Student: How does a binder hold a surface where acidic and basic side chains crowd around a few greasy ones? That is the problem posed by this site on a DUF7344 domain-containing protein from Natrialba, and the binder is an antibody Fv.

The target is: MDNWEGMFLDSVYDMLSETRCRYVLYHLNEVEETTVKELARVVTRREQDKPDEDNVTISLIHDHLPRLAGVGVIDYERANGTVETTDRFDPARETIERSKRTELEGGSSSTELTENR

The starting design is: VH: DVQLQESGPSLVKPSQTLSLTCSVTGDSVGKGGWSWIRKFPGNRLEYMGYVDYFGDTIYNPSLKSRISITRDTSKNQYYLDLNSVTTEDTATYYCANLNLRYWGQGTLVTVSA VL: DIVLTQSPATLSVTPGNSVSLSCRASQSVDISLHWYQQKSHESPRLLIKFASKLASGIPSRFSGSGSGTDFTLSINSVETEDFGMYFCQQSDEEPRTFGGGTKLEIK

Folding the sequences together gives this model.
């Protein structure tokens, strides 16, 4: 097994270490294709401090989406603002799902989990 | 593959609450987002709202005070409640996943005295 | 709410001919415009995503174009199984909205 797979896994954990990247990845795991505008709405609604949606959009365009695309897990078409998962996203899905379950159930940064929150 | 099936009453009286269930197989209700859509007589479609992965809801403002979408992960179901119905709520109701790739078969609900 | 106006309301066509269906948005939806087919007694079926991307399993005689406010669904060489209702849908802003539909029928 070559070193590329180890570097890829490191990149996956690096992406998951950032709250905004996590919410982007969680949404993409659900829908597989989306837009920067939809991602900004999702992130803004989800983050605790209720950030300004325009500022979220700027950070997605200039920071988070280019970095995720650089890892190869998404295709980001800046001209039309589309984002879709790649085949390289698939090996990361189980790790993303575990992170999602932990974040939803972890307690300290989220509300207590019940069926109807 | 993911399958969705609506169930509930086919006839509801005005002023009552319309309650529908969507049963999901092939995926976990807790892992994704889930929608309700309705089609009125005359082929007009309305996106009613959805519940997302975290359990947060987004509702069409035209329905905001009347609509509730909830889920039960232990039964792998999600629900629509629409209160204070009128004859104008007569429609075929569909459940679907968030990106509208998978749809239920639809259930006709008639609101009549 | 973003209003999507579809035209014509009804389109009669002889199988083998080509048609174009129009969807016009009341404000820009960029490319967040999707097309669905609904045949009698069936649930809607996704045809085109994001203005121009063909959905999985959809025949290549279907295509979509446009951005902003004006969108077109084209069907080259209409087949008998293509008759039914066609709806556009926008996901650019909440609430998500549908167009009023175009009925495609045999001439």
């Amino acid at each position: 097994m070559d070193n590329w797979e180890g570097m890829f896994l490191d990149s996956v954990y690096d992406m998951l270490s950032e709250t905004r990247c996590r919410y982007v990845l969680y949404h993409l795991n659900e829908v597989e294709e989306t837009t920067v505008k939809e991602l900004a709405r999702v992130v803004t609604r989800r983050e605790q401090d209720k950030p300004d949606e325009d500022n979220v959009t700027i950070s997605l365009i200039h920071d988070h989406l280019p970095r995720l695309a650089g890892v190869g897990v998404i295709d980001y078409e800046r001209a039309n603002g589309t984002v879709e998962t790649t085949d390289r996203f698939d090996p990361a899905r189980e790790t993303i799902e575990r992170s999602k379950r932990t974040e939803l159930e972890g307690g300290s940064s989220s509300t207590e989990l019940t069926e109807n929150r | 593959d993911v399958q969705l099936q609506e169930s509930g009453p086919s006839l509801v009286k005005p002023s009552q609450t319309l309650s529908l269930t969507c049963s999901v197989t092939g995926d976990s209700v807790g892992k994704g987002g889930w929608s309700w859509i309705r089609k009125f007589p005359g082929n007009r479609l309305e996106y009613m709202g959805y519940v997302d992965y975290f359990g947060d809801t987004i509702y069409n403002p035209s329905l905001k005070s009347r609509i509730s979408i909830t889920r039960d992960t232990s039964k792998n179901q999600y629900y629509l409640d629409l209160n204070s119905v009128t004859t104008e709520d007569t429609a075929t109701y569909y459940c679907a996943n968030l990106n509208l790739r998978y749809w239920g078969q639809g259930t006709l609900v008639t609101v009549s005295a | 709410d973003i209003v999507l106006t579809q035209s014509p309301a009804t389109l009669s066509v002889t199988p083998g001919n080509s048609v174009s269906l129009s969807c016009r948005a009341s404000q820009s939806v960029d490319i967040s415009l999707h097309w669905y087919q609904q045949k009698s007694h069936e649930s809607p079926r996704l045809l085109i995503k994001f203005a121009s991307k063909l959905a999985s399993g959809i025949p290549s005689r279907f295509s979509g174009s446009g951005s902003g406010t004006d969108f077109t669904l084209s069907i080259n060489s209409v087949e008998t199984e293509d008759f039914g209702m066609y709806f556009c849908q926008q996901s650019d802003e909440e609430p998500r909205t549908f167009g009023g539909g175009t009925k495609l029928e045999i001439k």

Tutor: It has to reconcile charge pairing with shape. Every structure and binding outcome we discuss is computed, not measured. Numbering is sequential along each chain, not by an antibody scheme. Binder residues are marked heavy or light, and all others are the target's.

Student: With heavy N99Y, does the binder become less sticky toward the target?

Tutor: Yes, it is predicted to be less sticky. Heavy Asn99, in CDR-H3, hydrogen bonds to the backbone of Val31, whereas tyrosine finds no lasting contact. The binder shifts, and heavy Leu98 loses Val31 too. The ring probably cannot fit where the small amide does, so the starting design remains our baseline.

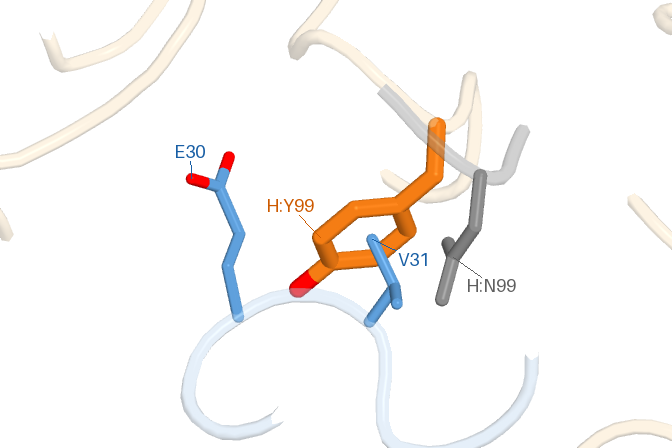
Heavy N99Y near Glu30 and Val31, with the old side chain gray, the new one orange and target residues blue. In every panel, a dashed line is a polar contact in that particular model; the text counts only contacts that most of the models share.

Student: Does heavy G32Q + light F50L undermine what the baseline already does well?

Tutor: Yes, the model ranks it lower. Heavy Gln32 gains packing against Glu30, but in CDR-L2, light Leu50 reaches only Thr34, where phenylalanine covers Glu33, Thr34 and Thr35. Contacts with Val31 and Asn80 also go. A flat ring may suit that strand better, though either change could be responsible.

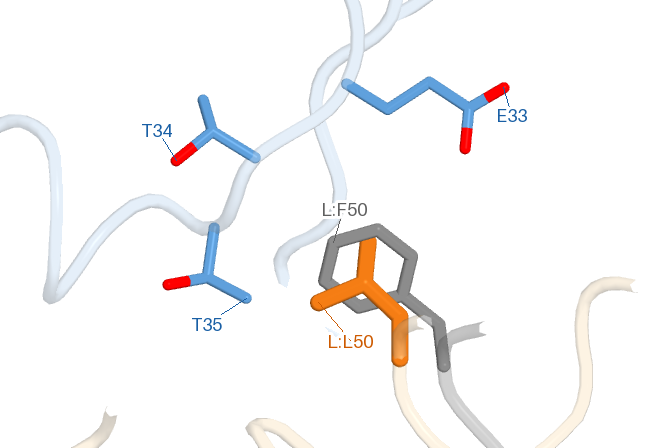
Light F50L beside Glu33, Thr34 and Thr35.

Student: Good or bad for binding: light D92S?

Tutor: Neither, in the prediction. Light Asp92, in CDR-L3, forms a salt bridge with Lys37, and serine substitutes a hydrogen bond. The binder's backbone bond to Arg41 survives. A neutral polar partner seems sufficient, but without a gain the baseline stands.

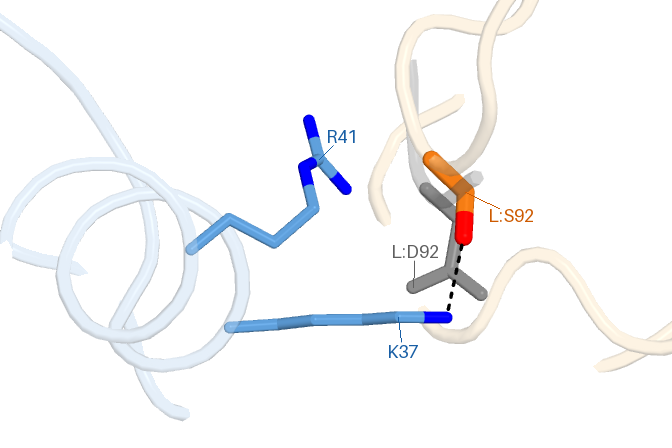
Light D92S with Lys37 and Arg41.

Student: Could heavy F54V + light F50M cost the binder some grip?

Tutor: Yes, the modelled grip loosens. Heavy Phe54, in CDR-H2, nestles against Tyr23, Tyr26, Arg46 and Leu104, and valine reaches neither tyrosine. Light Met50 keeps Thr34 and Thr35 but loses Glu33, and the binder shifts. Both changes give up aromatic surface, so we cannot separate their costs.

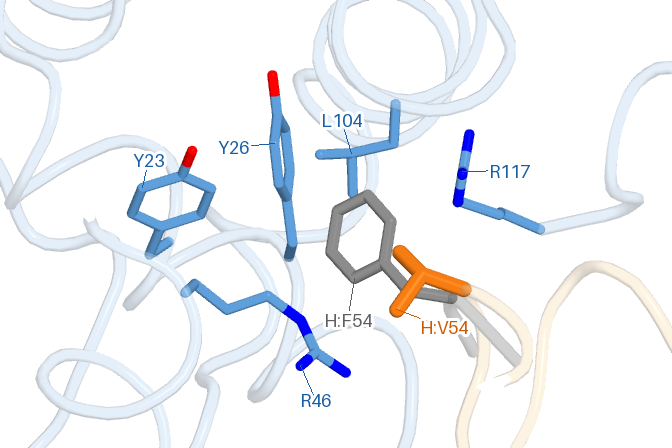
Heavy F54V with Tyr23, Tyr26, Arg46 and Leu104.

Student: Is light I31V + S91T an improvement or a regression?

Tutor: A predicted improvement, and this candidate becomes the baseline. In CDR-L1, light Val31 only grazes Asn80 and Thr82, which isoleucine rests against. Light Thr91 keeps serine's backbone bond to Arg41, while heavy Tyr53 gains Tyr26. These contacts do not clearly explain the gain, and neither change can claim it alone.

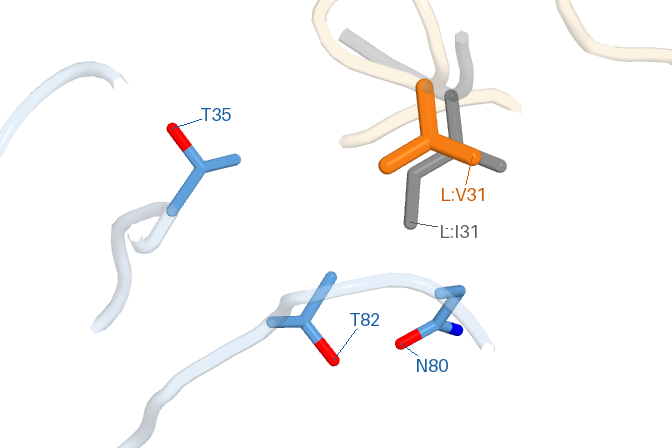
Light I31V near Thr35, Asn80 and Thr82.

Student: Does light D30S make the binder less sticky?

Tutor: No, it is predicted to be stickier, so we carry it forward. Light Asp30 just brushes Lys37, and serine just brushes Asn80, which explains little. Perhaps a charge without a firm partner is a liability at the interface edge.

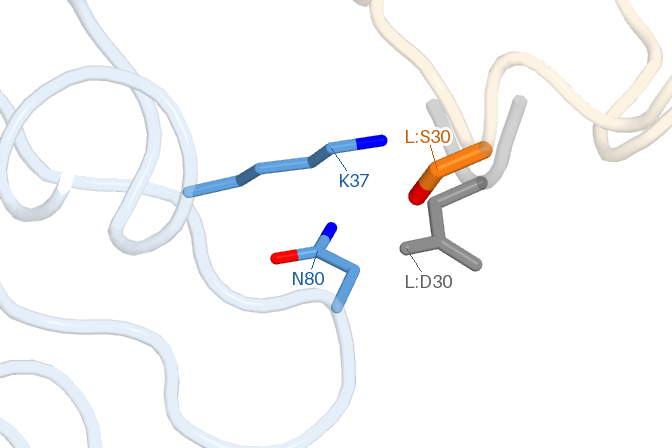
Light D30S near Lys37 and Asn80.

Student: Does light S30D + E93D undermine the baseline?

Tutor: Yes, predicted binding falls. The restored light Asp30 has no stable contact. Light Glu93 forms a salt bridge with Lys37, which the shorter aspartate loses, merely skimming Arg41. Reach may matter, but this candidate also reverses a favorable change, so the blame is uncertain.

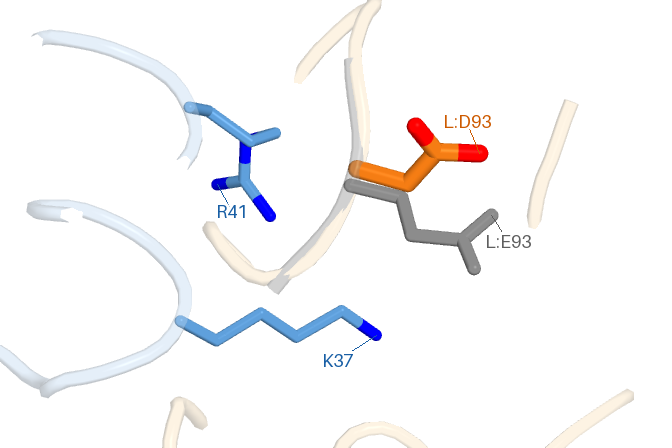
Light E93D with Lys37 and Arg41.

Student: Is heavy K31R good or bad for binding?

Tutor: Neither, by the model's estimate. In CDR-H1, both residues make a backbone hydrogen bond to Lys100. Arginine also lies against Glu97, but brings its positive charge near Arg93. Those effects may cancel, and we keep the lysine.

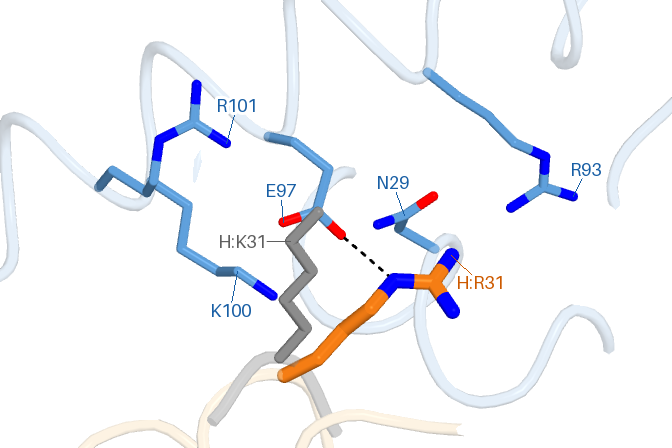
Heavy K31R among Arg93, Glu97 and Lys100.

Student: Could heavy K31S weaken the grip?

Tutor: No, the computed grip stays about the same, even though heavy Tyr53 loses its packing on His27 and Glu30. Serine preserves the backbone bond to Lys100. With lysine, arginine and serine performing alike, the side chain seems to matter little. The baseline is unchanged.

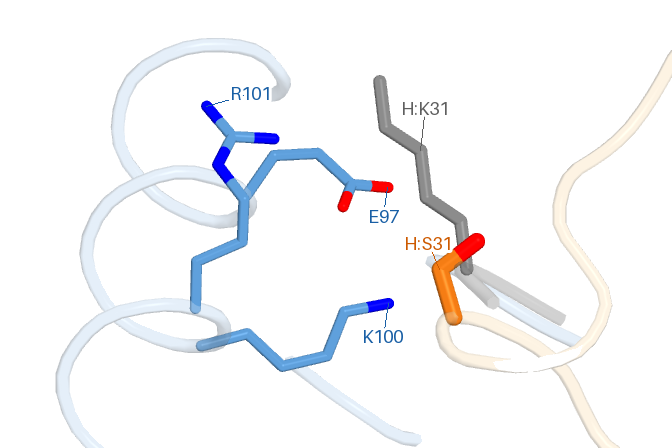
Heavy K31S near Glu97 and Lys100.

Student: Improvement or regression: heavy F54D + light E93Q?

Tutor: A large predicted regression. Heavy Asp54 forms a salt bridge with Arg46, but heavy Asp56 loses its own, and the ring's packing against Tyr23, Tyr26, Lys100 and Leu104 vanishes. Light Gln93 also gives up the salt bridge to Lys37. Putting a carboxylate in a greasy patch is plausibly costly, although both changes may contribute.

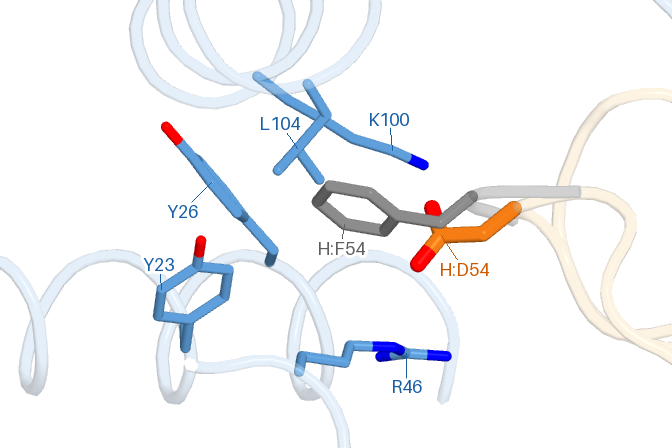
Heavy F54D with Tyr23, Tyr26, Arg46, Lys100 and Leu104.

Student: Is the binder less sticky with light V31N?

Tutor: Yes, the prediction says so. In the current baseline, light Val31 sits against Asn80, while asparagine makes only glancing contact with Thr35, Asn80 and Thr82. A new salt bridge from light Lys53 to Glu33 does not rescue it. The amide probably sheds water without earning a hydrogen bond in return.

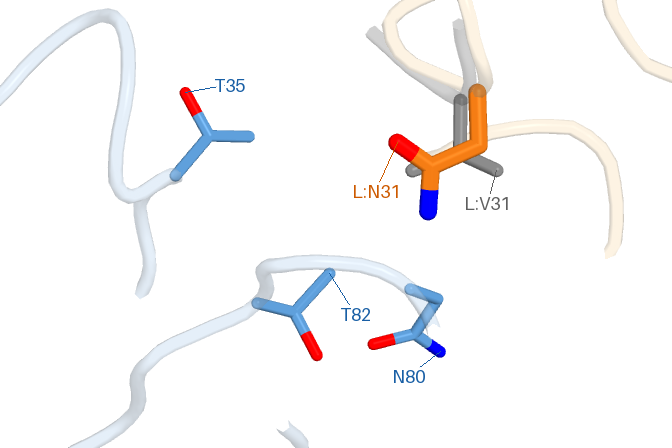
Light V31N beside Thr35, Asn80 and Thr82.

Student: Does heavy R101H undermine the baseline?

Tutor: No, it keeps pace in the model, without displacing it. Heavy Arg101, in CDR-H3, hardly reaches Glu32, and histidine has no persistent contact. Light Lys53 again pairs with Glu33. Heavy position 101 looks peripheral.

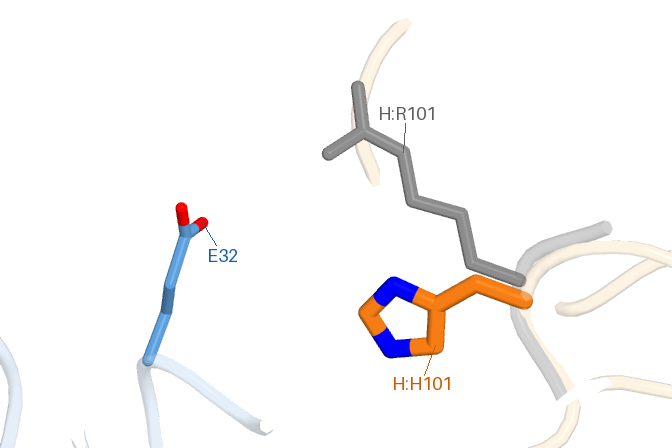
Heavy R101H near Glu32.

Student: Good or bad: heavy Y53V?

Tutor: Good for predicted binding, making this the new baseline. Heavy Tyr53 lies against Tyr26, His27 and Glu30 and hydrogen bonds to His27. Valine gives up His27, keeps the other two and adds a backbone bond to Lys100. Next door, heavy Phe54 gains Val42. The smaller residue may let CDR-H2 seat better, even though heavy Asp27 now approaches the like-charged Glu30.

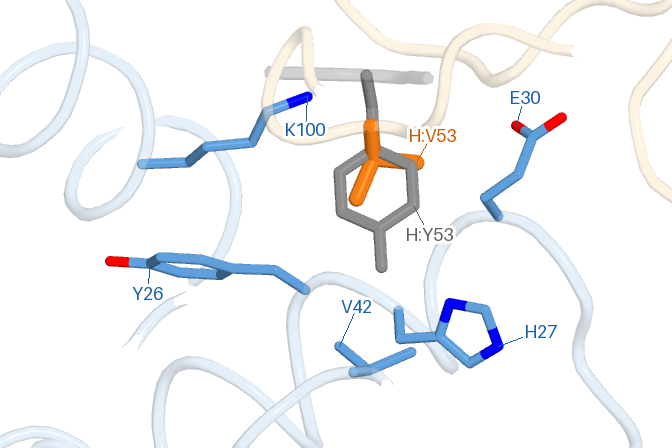
Heavy Y53V among Tyr26, His27, Glu30, Val42 and Lys100.

Student: Could light D92R cost some grip?

Tutor: Yes, the grip is expected to loosen. Arginine still lies against Lys37 and keeps the backbone bond to Arg41, but the salt bridge is gone. Since serine is tolerated here, the likelier problem is a positive charge beside two basic residues.

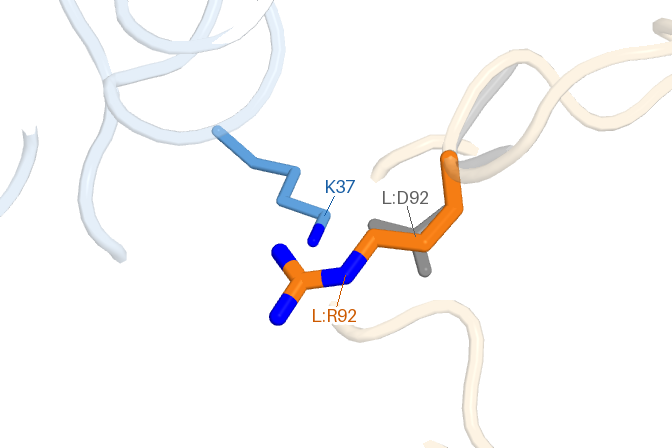
Light D92R beside Lys37.

Student: Is heavy F54M an improvement or a regression?

Tutor: Neither, it is predicted to perform on par. Methionine loses Val42 but keeps Tyr23, Tyr26, Arg46 and Leu104, and adds a backbone bond to Arg46. Heavy Asp56 also gains packing on Arg45. Apparently a long nonpolar side chain can stand in for the ring. The baseline keeps phenylalanine.

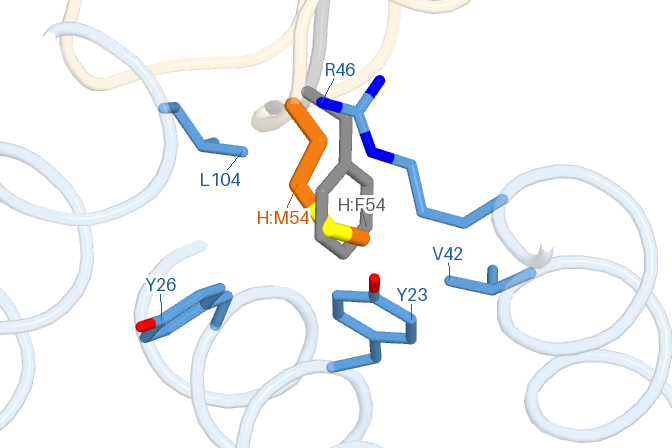
Heavy F54M with Tyr23, Tyr26, Val42, Arg46 and Leu104.

Student: Which candidate comes out best overall?

Tutor: The one carrying heavy Y53V and light D30S + I31V + S91T. Its predicted binding is far better than the starting design's, and the model is confident in its interface.

Its sequence is: VH: DVQLQESGPSLVKPSQTLSLTCSVTGDSVGKGGWSWIRKFPGNRLEYMGYVDVFGDTIYNPSLKSRISITRDTSKNQYYLDLNSVTTEDTATYYCANLNLRYWGQGTLVTVSA VL: DIVLTQSPATLSVTPGNSVSLSCRASQSVSVSLHWYQQKSHESPRLLIKFASKLASGIPSRFSGSGSGTDFTLSINSVETEDFGMYFCQQTDEEPRTFGGGTKLEIK

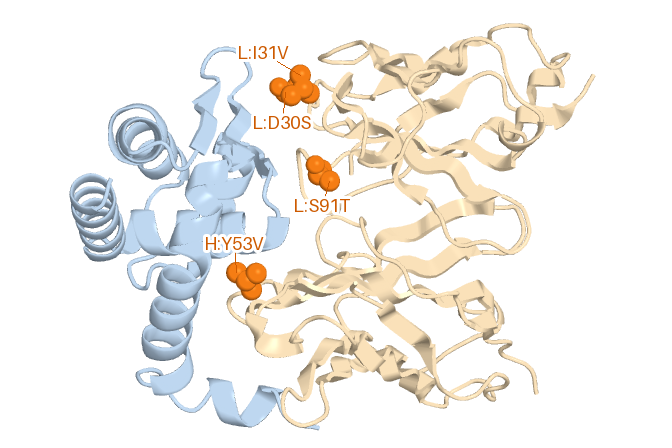
The whole final complex, with the target pale blue, the binder pale orange and side chains that differ from the start as orange spheres.

Student: So what does this target want from a binder?

Tutor: The predictions favor a large nonpolar residue at heavy 54, phenylalanine or methionine, against Tyr23, Tyr26, Arg46 and Leu104, with a compact valine beside it at heavy 53. They favor asparagine over tyrosine at heavy 99, serine over aspartate at light 30, and valine over asparagine at light 31. Phenylalanine at light 50 and glutamate at light 93 look worth keeping, though neither is changed alone.

Salt bridges surround that packing in the model: heavy Asp52 with Arg45, heavy Asp56 with Arg46, light Lys49 with Glu33, light Lys53 with Glu84, and light Arg96 with Glu38, none tested directly. Light 92 accepts aspartate or serine beside Lys37, and heavy 31 and 101 tolerate the substitutions tried.

The predictions argue against a positive charge at light 92, a bulky ring at heavy 99 and, less certainly, a short or acidic side chain at heavy 54.